# Mutations in a minibinder against a Phytophthora GST N-terminal domain-containing protein

Target, a GST N-terminal domain-containing protein from Phytophthora: MADTTSQQPKLYIYDFCPFSCRARVALGLKKVKYNVIFMAFNDVATPTSLVGTKAAPIFVPVGESPFTESWDVVSYVDKHYGDSPHH

Starting binder: NNSNSSLYKEYKPIFDALDVLIPLAERILKAKKKEKINKKKAEKEIKKTIKQLKKNIKKYRKEFKEKVKNDKELLKLLEEIFKTLLKFGYSQKQ

A model of the two together, with the target as the first chain:
């Protein structure tokens, strides 16, 4: 099956988003290919439409609903990606 | 954290370092928002906090260069993260 960039997980962040670093470390450790989507500093509409409030980082797995909270992103990445899918 | 998180347990020193660095970067951002209210106080807090951030990043660069010297991709990831965190303060002219 052909895989395109539109079929990659998305990470929505503001340009200066320190909590995103935790999510980015987890994704990098699992070598996940993902798209970073930058939200303008004053963009409230995008995060509100995704998770119901102004928040970052927001993670959108392929085919799943968006969610926020950097530690929850770490937990999701640990469970759903990487070298041991059978765990 | 999550009880099933082997990623967290295996790489705990990296996540512990982020637990130190992320709040420092957040303090810089909060202080920059207050510059229009009290510039002198905000600049003092930014300068103090950047000094703390740089000191800790220097420590973690040394620590992880030694601990993960055989994993060039992880070292590159960590350096990108450190640069991102420093961007908020000391390198903001860039």
């Amino acid at each position: 099956m052909a895989d395109t960039t539109s079929q990659q997980p998305k990470l929505y962040i503001y340009d200066f988003c320190p909590f995103s670093c935790r999510a980015r470390v987890a994704l990098g450790l699992k070598k996940v290919k993902y798209n970073v989507i930058f939200m303008a500093f004053n963009d409230v509409a995008t995060p509100t439409s995704l998770v119901g409030t102004k928040a970052a980082p927001i993670f959108v797995p392929v085919g799943e609903s968006p969610f926020t909270e950097s530690w929850d992103v770490v937990s999701y990445v640990d469970k759903h990606y990487g070298d041991s899918p059978h765990h | 954290n999550n009880s099933n998180s082997s990623l967290y347990k295996e790489y705990k020193p990296i996540f512990d370092a982020l637990d130190v660095l992320i709040p420092l970067a957040e303090r810089i951002l909060k202080a920059k928002k207050k510059e229009k209210i009290n510039k002198k106080k905000a600049e003092k807090e930014i300068k103090k906090t950047i000094k703390q951030l740089k000191k800790n990043i220097k420590k973690y660069r040394k620590e992880f260069k030694e601990k993960v010297k055989n994993d060039k991709e992880l070292l590159k990831l960590l350096e990108e993260i450190f640069k991102t965190l420093l961007k908020f303060g000391y390198s903001q002219k860039q």

All structures and binding effects described here were computed rather than measured.

## Step 1: p.Tyr11Arg + p.Phe15Tyr + p.Ile81Arg

Against the starting design, p.Tyr11Arg + p.Phe15Tyr + p.Ile81Arg was at a large disadvantage in predicted binding. Binder Tyr11 had rested on target Leu29, Phe15 on target Arg22, Val25, Leu29, Trp71 and Val74, and Ile81 on target Cys21 and Val25. The variant could not be placed reliably, perhaps because charged and polar groups now faced a largely nonpolar surface. The starting design remained the best design so far.

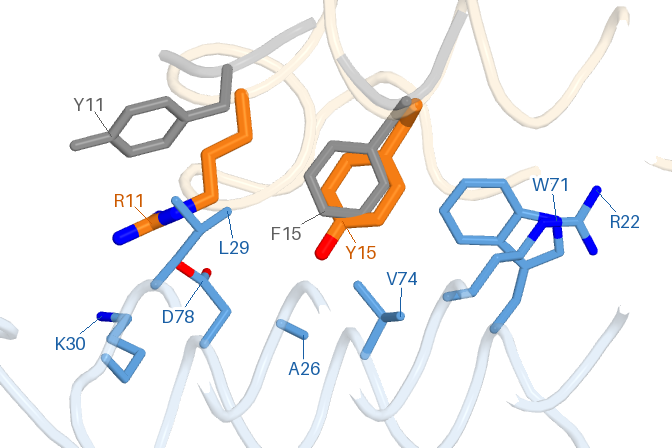
Binder p.Phe15Tyr and p.Tyr11Arg near target Arg22, Leu29 and Trp71, with old side chains gray, new ones orange and target residues blue. Here and below, any dashes link polar atoms that lie close in one sampled model; the text goes by what most predictions agree on, which may be fewer bonds.

## Step 2: p.Lys83Asp + p.Thr84Val

Carrying p.Lys83Asp + p.Thr84Val, the binder was predicted to bind like the best design so far. Binder position 83, in helix 4, made no lasting target contact with either charge, and the similarly shaped Val84 replaced threonine against target Cys21. Neither mutation was kept at this step.

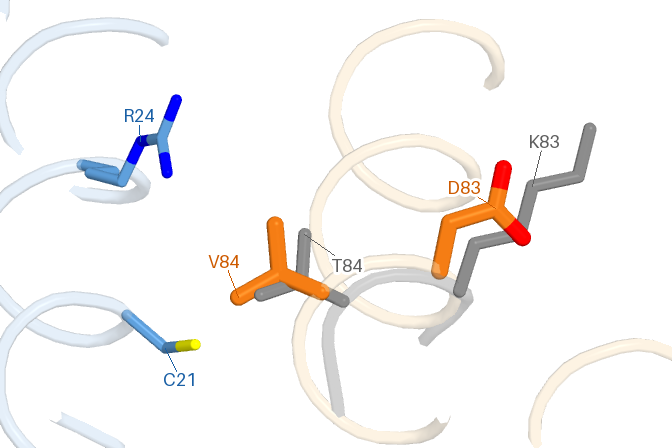
Binder p.Thr84Val and p.Lys83Asp with target Cys21 and Arg24.

## Step 3: p.Ile22Trp + p.Leu74Met

With p.Ile22Trp + p.Leu74Met, predicted binding got worse. Binder Trp22, in helix 2, kept isoleucine's contacts with target Pro18 and Phe19 but lost Arg22. Binder Met74 reached beyond target Leu29 to Val25 and Gly28. Binder Ala25 and Leu29 both left target Pro18, suggesting that the bulky indole displaced its neighbours. The pair was discarded.

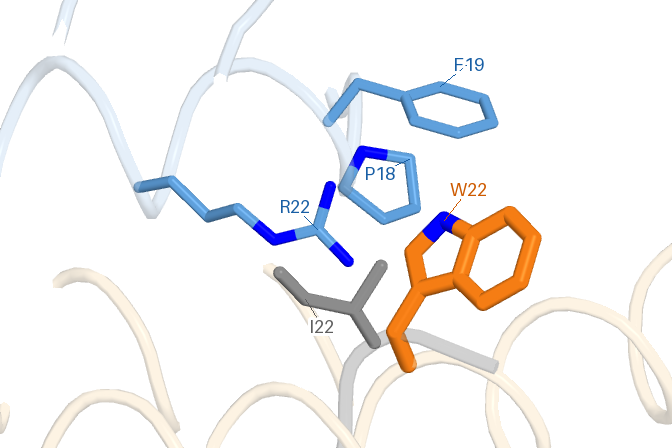
Binder p.Ile22Trp with target Pro18, Phe19 and Arg22.

## Step 4: p.Phe15Leu + p.Glu73Gln + p.Leu77Glu

Between p.Phe15Leu + p.Glu73Gln + p.Leu77Glu and the best design so far, the prediction heavily favored the latter. No dependable complex emerged. The mutations removed the ring of binder Phe15, neutralized Glu73, which had formed a salt bridge with target Lys31, and put a charge where Leu77 had covered target Gly28. Any of these could have contributed, and all were dropped.

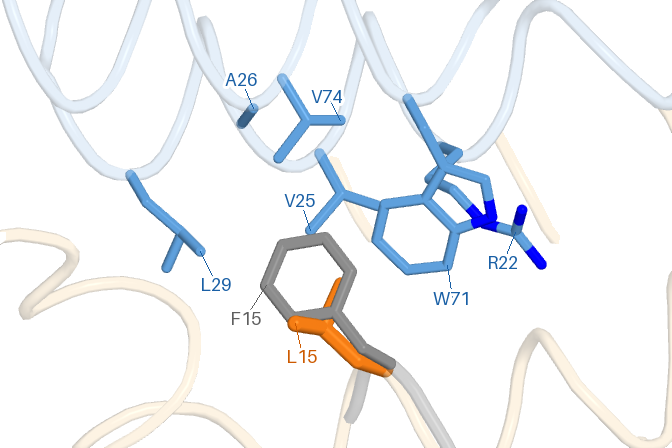
Binder p.Phe15Leu with target Val25, Leu29, Trp71 and Val74.

## Step 5: p.Tyr8Asp + p.Leu18Gln + p.Ile81Val

Bearing p.Tyr8Asp + p.Leu18Gln + p.Ile81Val, the binder was expected to bind less well and was set aside. Binder position 8 lost its contact with target Trp71, and the shorter Val81 kept target Cys21 but lost Val25. Binder Gln18 still lay against target Arg22 and Val25 and added a hydrogen bond to the Arg22 backbone, which probably did not repay the lost nonpolar packing.

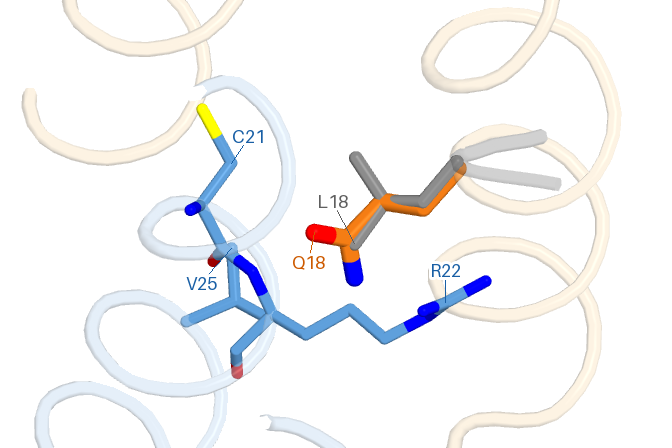
Binder p.Leu18Gln with target Cys21, Arg22 and Val25.

## Step 6: p.Phe15Ile + p.Leu29Lys

For p.Phe15Ile + p.Leu29Lys, modelled binding fell sharply. Where binder Phe15 had spanned two target helices, isoleucine only grazed target Val25. Binder Leu29 had packed against target Phe16 and Pro18, whereas lysine merely brushed Phe16. The wider loss at position 15 seemed the likelier cause, and neither mutation was retained.

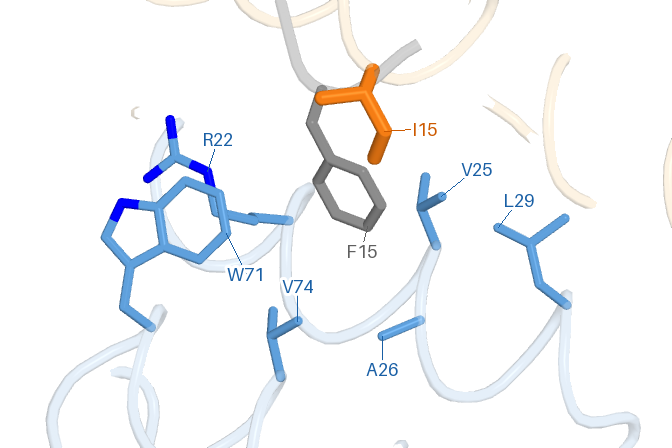
Binder p.Phe15Ile with target Arg22, Val25, Leu29 and Trp71.

## Step 7: p.Tyr8Val + p.Thr84Val + p.Lys87Met

Set against the best design so far, p.Tyr8Val + p.Thr84Val + p.Lys87Met had the advantage in predicted binding. Binder Val8, in helix 1, lightly touched target Trp71 and Val74, where tyrosine had packed on Trp71. Binder Val84 stayed on target Cys21, and Met87 skimmed target Phe16 as lysine had. These contacts did not explain the gain, although less polar side chains at 84 and 87 may have suited their nonpolar neighbours. All three mutations were carried forward.

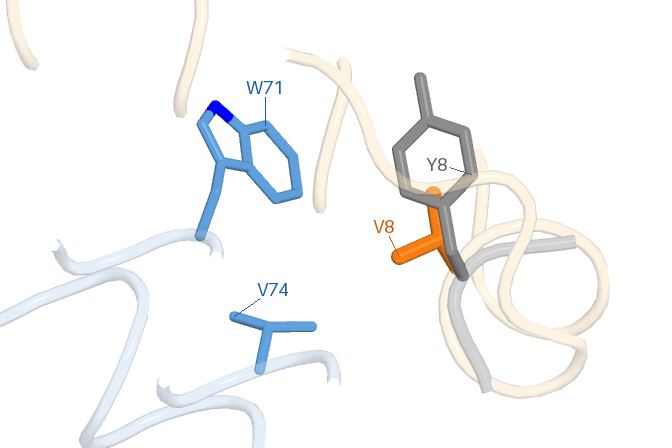
Binder p.Tyr8Val with target Trp71 and Val74.

## Step 8: p.Phe15Ile + p.Leu18Lys + p.Glu73Leu

Carrying p.Phe15Ile + p.Leu18Lys + p.Glu73Leu, the binder was predicted to bind far worse than the best design so far, and its position was uncertain. Besides losing the Phe15 ring and the Glu73 salt bridge, it gained a positive charge where Leu18 had met target Cys21, Arg22 and Val25. Repulsion from that arginine may have added to the cost. The variant was rejected.

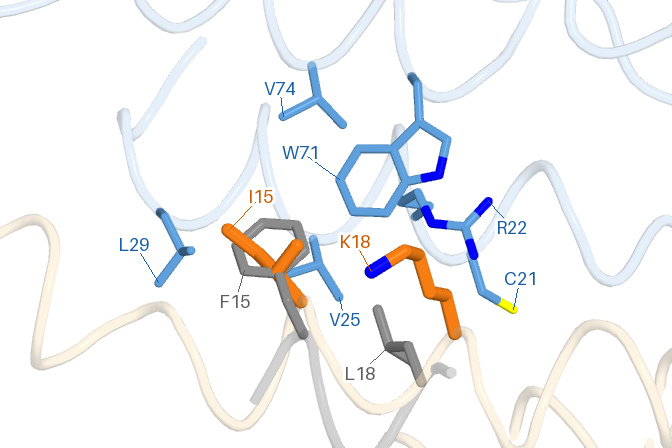
Binder p.Phe15Ile and p.Leu18Lys, laid onto the earlier design's pose, with target Cys21, Arg22, Val25 and Trp71.

## Step 9: p.Asn1Asp + p.Tyr11Glu

With p.Asn1Asp + p.Tyr11Glu, predicted binding became much weaker, and no reliable pose was found. Binder Asn1 had only brushed target Trp71, so the more plausible cause was the loop residue Tyr11, whose ring against target Leu29 gave way to a carboxylate. Both mutations were dropped.

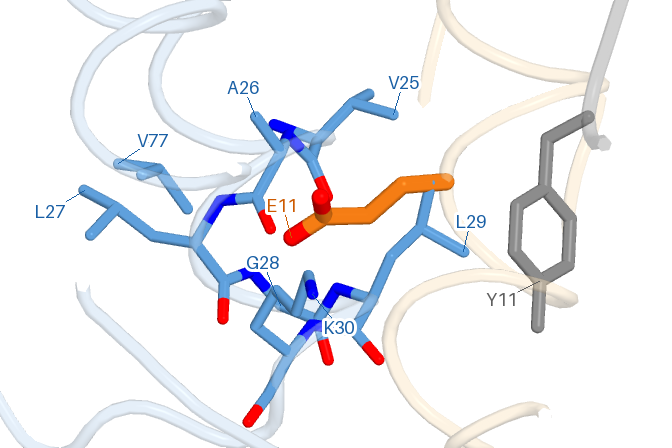
Binder p.Tyr11Glu, laid onto the earlier design's pose, with target Ala26, Leu29 and Lys30.

## Step 10: p.Ser5Asp + p.Leu18Phe + p.Leu77Phe

The comparison of p.Ser5Asp + p.Leu18Phe + p.Leu77Phe with the best design so far went strongly against the variant in predicted binding. Binder Ser5 had hydrogen-bonded to target Asp78. Aspartate bonded to target Ser75 instead and sat close to Asp78, probably repelling it. Binder Phe18 and Phe77 kept the leucines' partners, so their added bulk reached nothing new. None was kept.

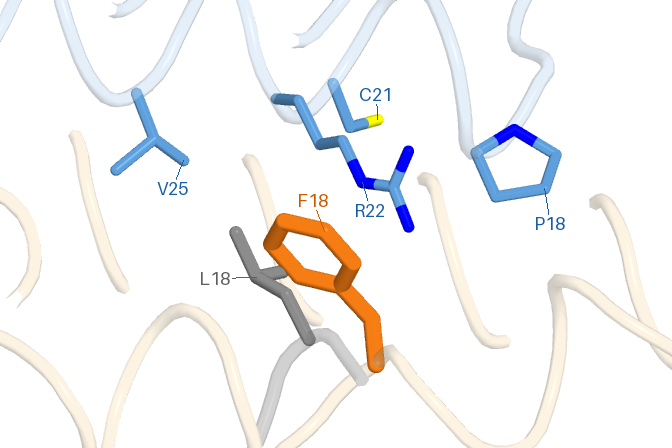
Binder p.Leu18Phe with target Cys21, Arg22 and Val25.

## Step 11: p.Ser6His + p.Ile22Val + p.Leu29Trp

With p.Ser6His + p.Ile22Val + p.Leu29Trp in place, the binder was expected to bind much like the best design so far, which was retained. Binder His6 kept the backbone hydrogen bond to target Asp78 but lost serine's side-chain bond. Binder Val22 held target Arg22 while giving up Pro18 and Phe19. New packing of binder Trp29 on target Phe19, and of Val84 on target Phe16, may have offset these losses.

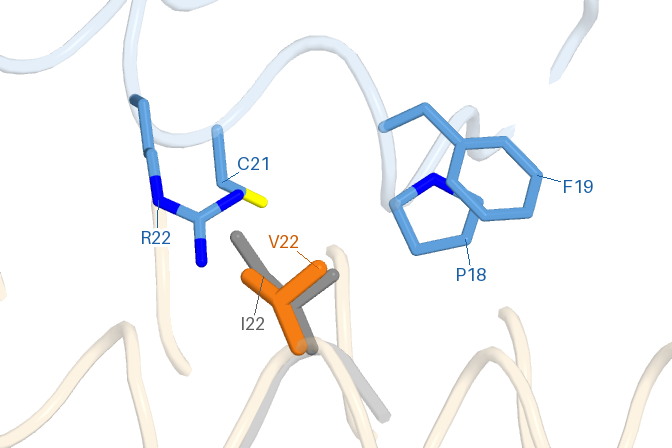
Binder p.Ile22Val with target Pro18, Phe19 and Arg22.

## Step 12: p.Tyr11Asn + p.Ile14Phe + p.Glu26Asp

For p.Tyr11Asn + p.Ile14Phe + p.Glu26Asp, computed binding dropped steeply. Binder Asn11 still met target Leu29, though with a small polar side chain, and Phe14, like isoleucine, made only glancing contact. The shorter binder Asp26 kept target Phe19 but lost Pro18, and the salt bridge from binder Glu73 to target Lys31 disappeared. Together with steps 1 and 9, this suggested a need for the ring at position 11. The variant was discarded.

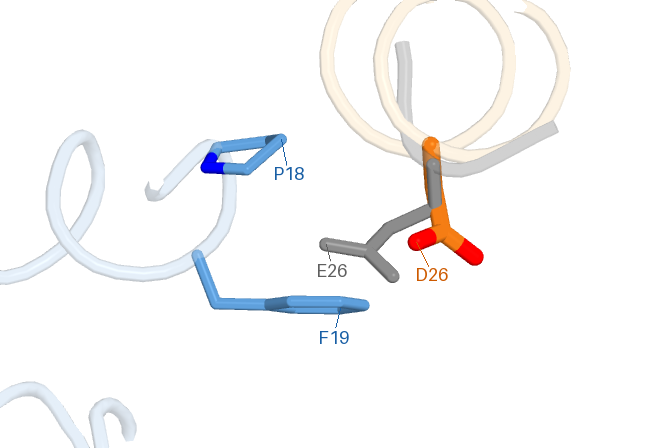
Binder p.Glu26Asp with target Pro18 and Phe19.

## Step 13: p.Leu7Arg + p.Leu77His + p.Val84Asp

Against the best design so far, p.Leu7Arg + p.Leu77His + p.Val84Asp was at a predicted disadvantage and was not kept. Binder Leu7 had nestled among target Ala26, Leu29, Lys30 and Asp78, but arginine packed only on Lys30, and binder Ser5 and Ser6 lost hydrogen bonds to Asp78. Binder His77 left target Val25 and Asp84 left target Cys21. Their new links to target Arg24, a hydrogen bond to its backbone and a salt bridge respectively, apparently did not compensate.

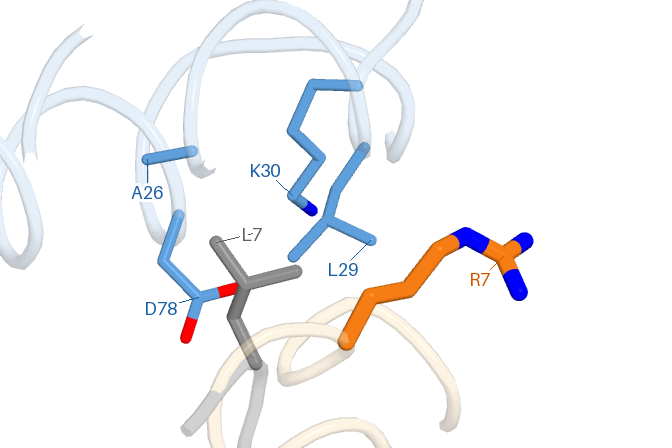
Binder p.Leu7Arg with target Ala26, Leu29, Lys30 and Asp78.

## Step 14: p.Phe15Tyr + p.Leu77Arg

Carrying p.Phe15Tyr + p.Leu77Arg, the binder was predicted to bind worse than the best design so far. Binder Tyr15 hydrogen-bonded to the backbone of target Arg22 and Ala26 but lost target Leu29 and Val74. Binder Arg77 kept target Gly28 and lost Val25, and the Glu73 salt bridge broke, possibly because the new charge lay near target Lys31. Hydrogen bonds again seemed a poor exchange for packing, and the pair was dropped.

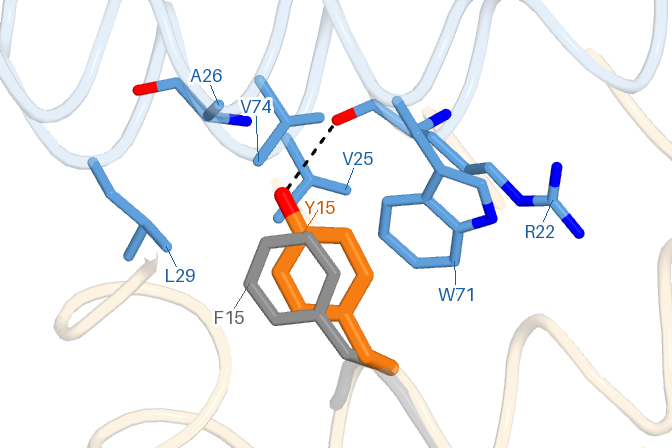
Binder p.Phe15Tyr with target Arg22, Ala26, Leu29 and Val74.

## Step 15: p.Ala25Leu + p.Glu73Lys

With p.Ala25Leu + p.Glu73Lys, modelled binding weakened. Binder Leu25 reached only target Pro18, as alanine had, and binder Leu77 slipped off target Val25. Binder Lys73 made no persistent contact, forfeiting the salt bridge to target Lys31. That charge reversal was a plausible cause, though it was not isolated. Neither mutation was adopted.

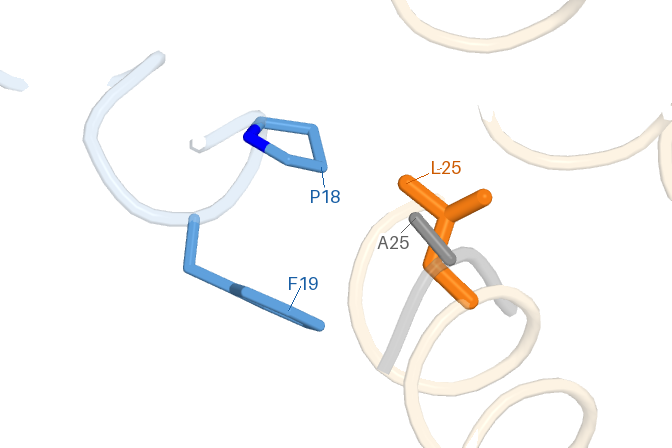
Binder p.Ala25Leu with target Pro18 and Phe19.

## Step 16: p.Ile14Gln + p.Leu18Trp + p.Ala25Met

Between p.Ile14Gln + p.Leu18Trp + p.Ala25Met and the best design so far, the latter held a wide lead in predicted binding and was retained. The variant had no trustworthy pose. Binder Ile14 had only grazed target Val25, but Leu18 had packed on target Cys21, Arg22 and Val25, and Ala25 on target Pro18. Enlarging both may have crowded helix 2 off the surface.

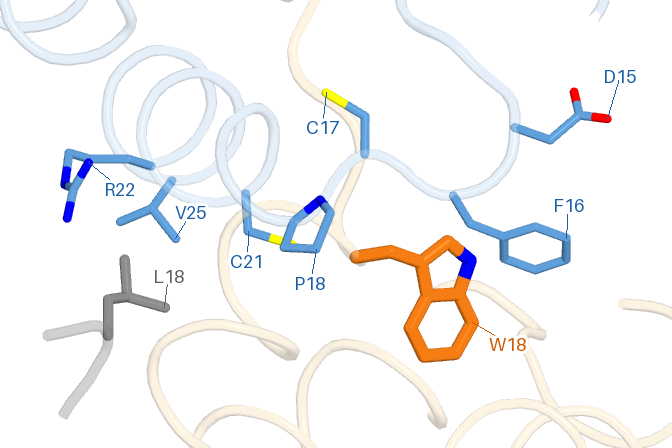
Binder p.Leu18Trp, laid onto the earlier design's pose, with target Pro18, Cys21, Arg22 and Val25.

## Step 17: p.Glu26Lys + p.Lys33Pro + p.Phe88Tyr

Bearing p.Glu26Lys + p.Lys33Pro + p.Phe88Tyr, the binder was expected to bind less well and was rejected. Binder Lys26 kept target Phe19 but lost Pro18. Binder Tyr88 preserved the packing on target Phe16 and Pro18 and added a hydrogen bond to the Cys17 backbone. Binder position 33 had no regular target contact before or after, but proline, lacking a backbone NH, may have disturbed helix 2.

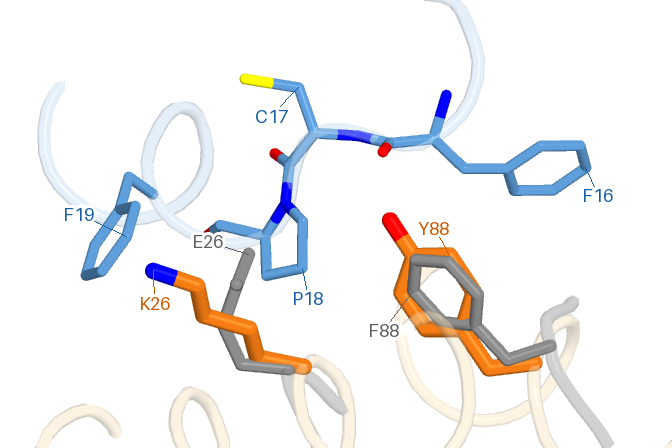
Binder p.Phe88Tyr and p.Glu26Lys with target Phe16, Cys17, Pro18 and Phe19.

## Step 18: p.Thr49Asn + p.Leu85Phe

With p.Thr49Asn + p.Leu85Phe, predicted binding got better. Binder position 49, in helix 3, stayed clear of the target, while Phe85 replaced leucine against target Pro18 and Cys21. Binder Val84 gained target Phe16 and Cys17, and binder Leu29 gained target Phe19, although Ile22 lost target Pro18 and Leu77 lost target Val25. The ring may have filled this nonpolar site more fully, but it was not tested alone. Both mutations were carried forward.

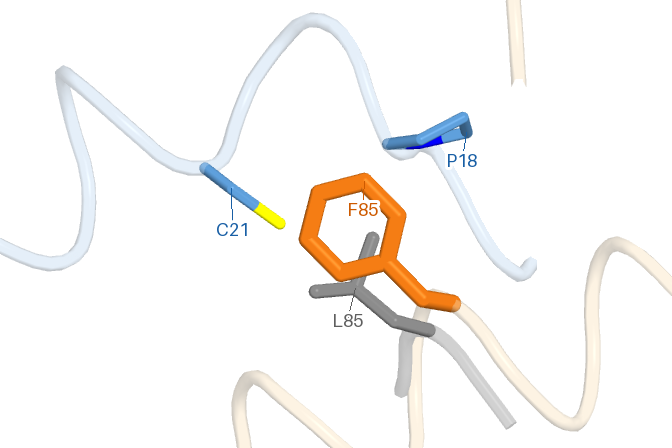
Binder p.Leu85Phe with target Pro18 and Cys21.

## The final design

The best design overall carried p.Tyr8Val + p.Thr49Asn + p.Thr84Val + p.Leu85Phe + p.Lys87Met. It was predicted to bind far better than the starting design, with a confidently modelled interface.

Final binder: NNSNSSLVKEYKPIFDALDVLIPLAERILKAKKKEKINKKKAEKEIKKNIKQLKKNIKKYRKEFKEKVKNDKELLKLLEEIFKVFLMFGYSQKQ

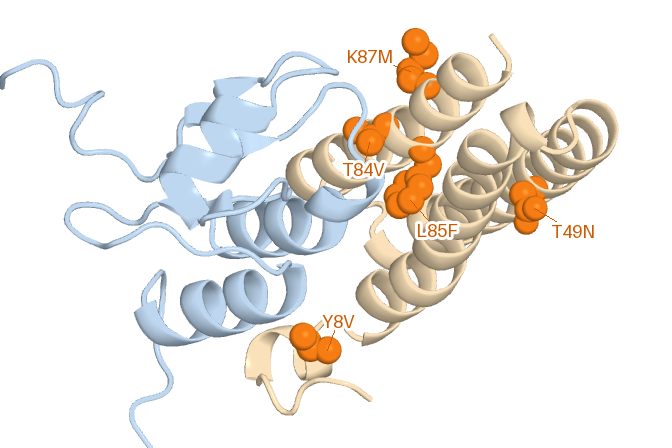
The final complex, with the target pale blue, the binder pale orange and side chains that differ from the start as orange spheres.

## What the predictions favored

Because mutations came in groups, preferences at single positions remained inferences. The predictions favored a nonpolar core, with binder Phe15 against target Val25, Leu29, Trp71 and Val74, and with Tyr11 and Leu7 on target Leu29. Every variant that replaced one of these fared worse. Medium-sized aliphatic residues were preferred at binder positions 18, 77 and 81, along the target helix from Cys21 to Gly28.

Around target Phe16 to Cys21, the favored binder had a small Ala25 and the nonpolar Val84, Phe85, Met87 and Phe88. Valine sufficed at binder position 8, beside target Trp71. At the edges, binder Ser5 and Ser6 hydrogen-bonded to target Asp78, Glu73 paired with target Lys31, and Asp19, which was never varied, paired with target Arg22.

The predictions argued against charged or polar residues in the core, even when they added hydrogen bonds, and against extra bulk at binder positions 18, 22 and 25. They also disfavored an acid beside target Asp78, loss of the acid facing target Lys31, and possibly proline in binder helix 2.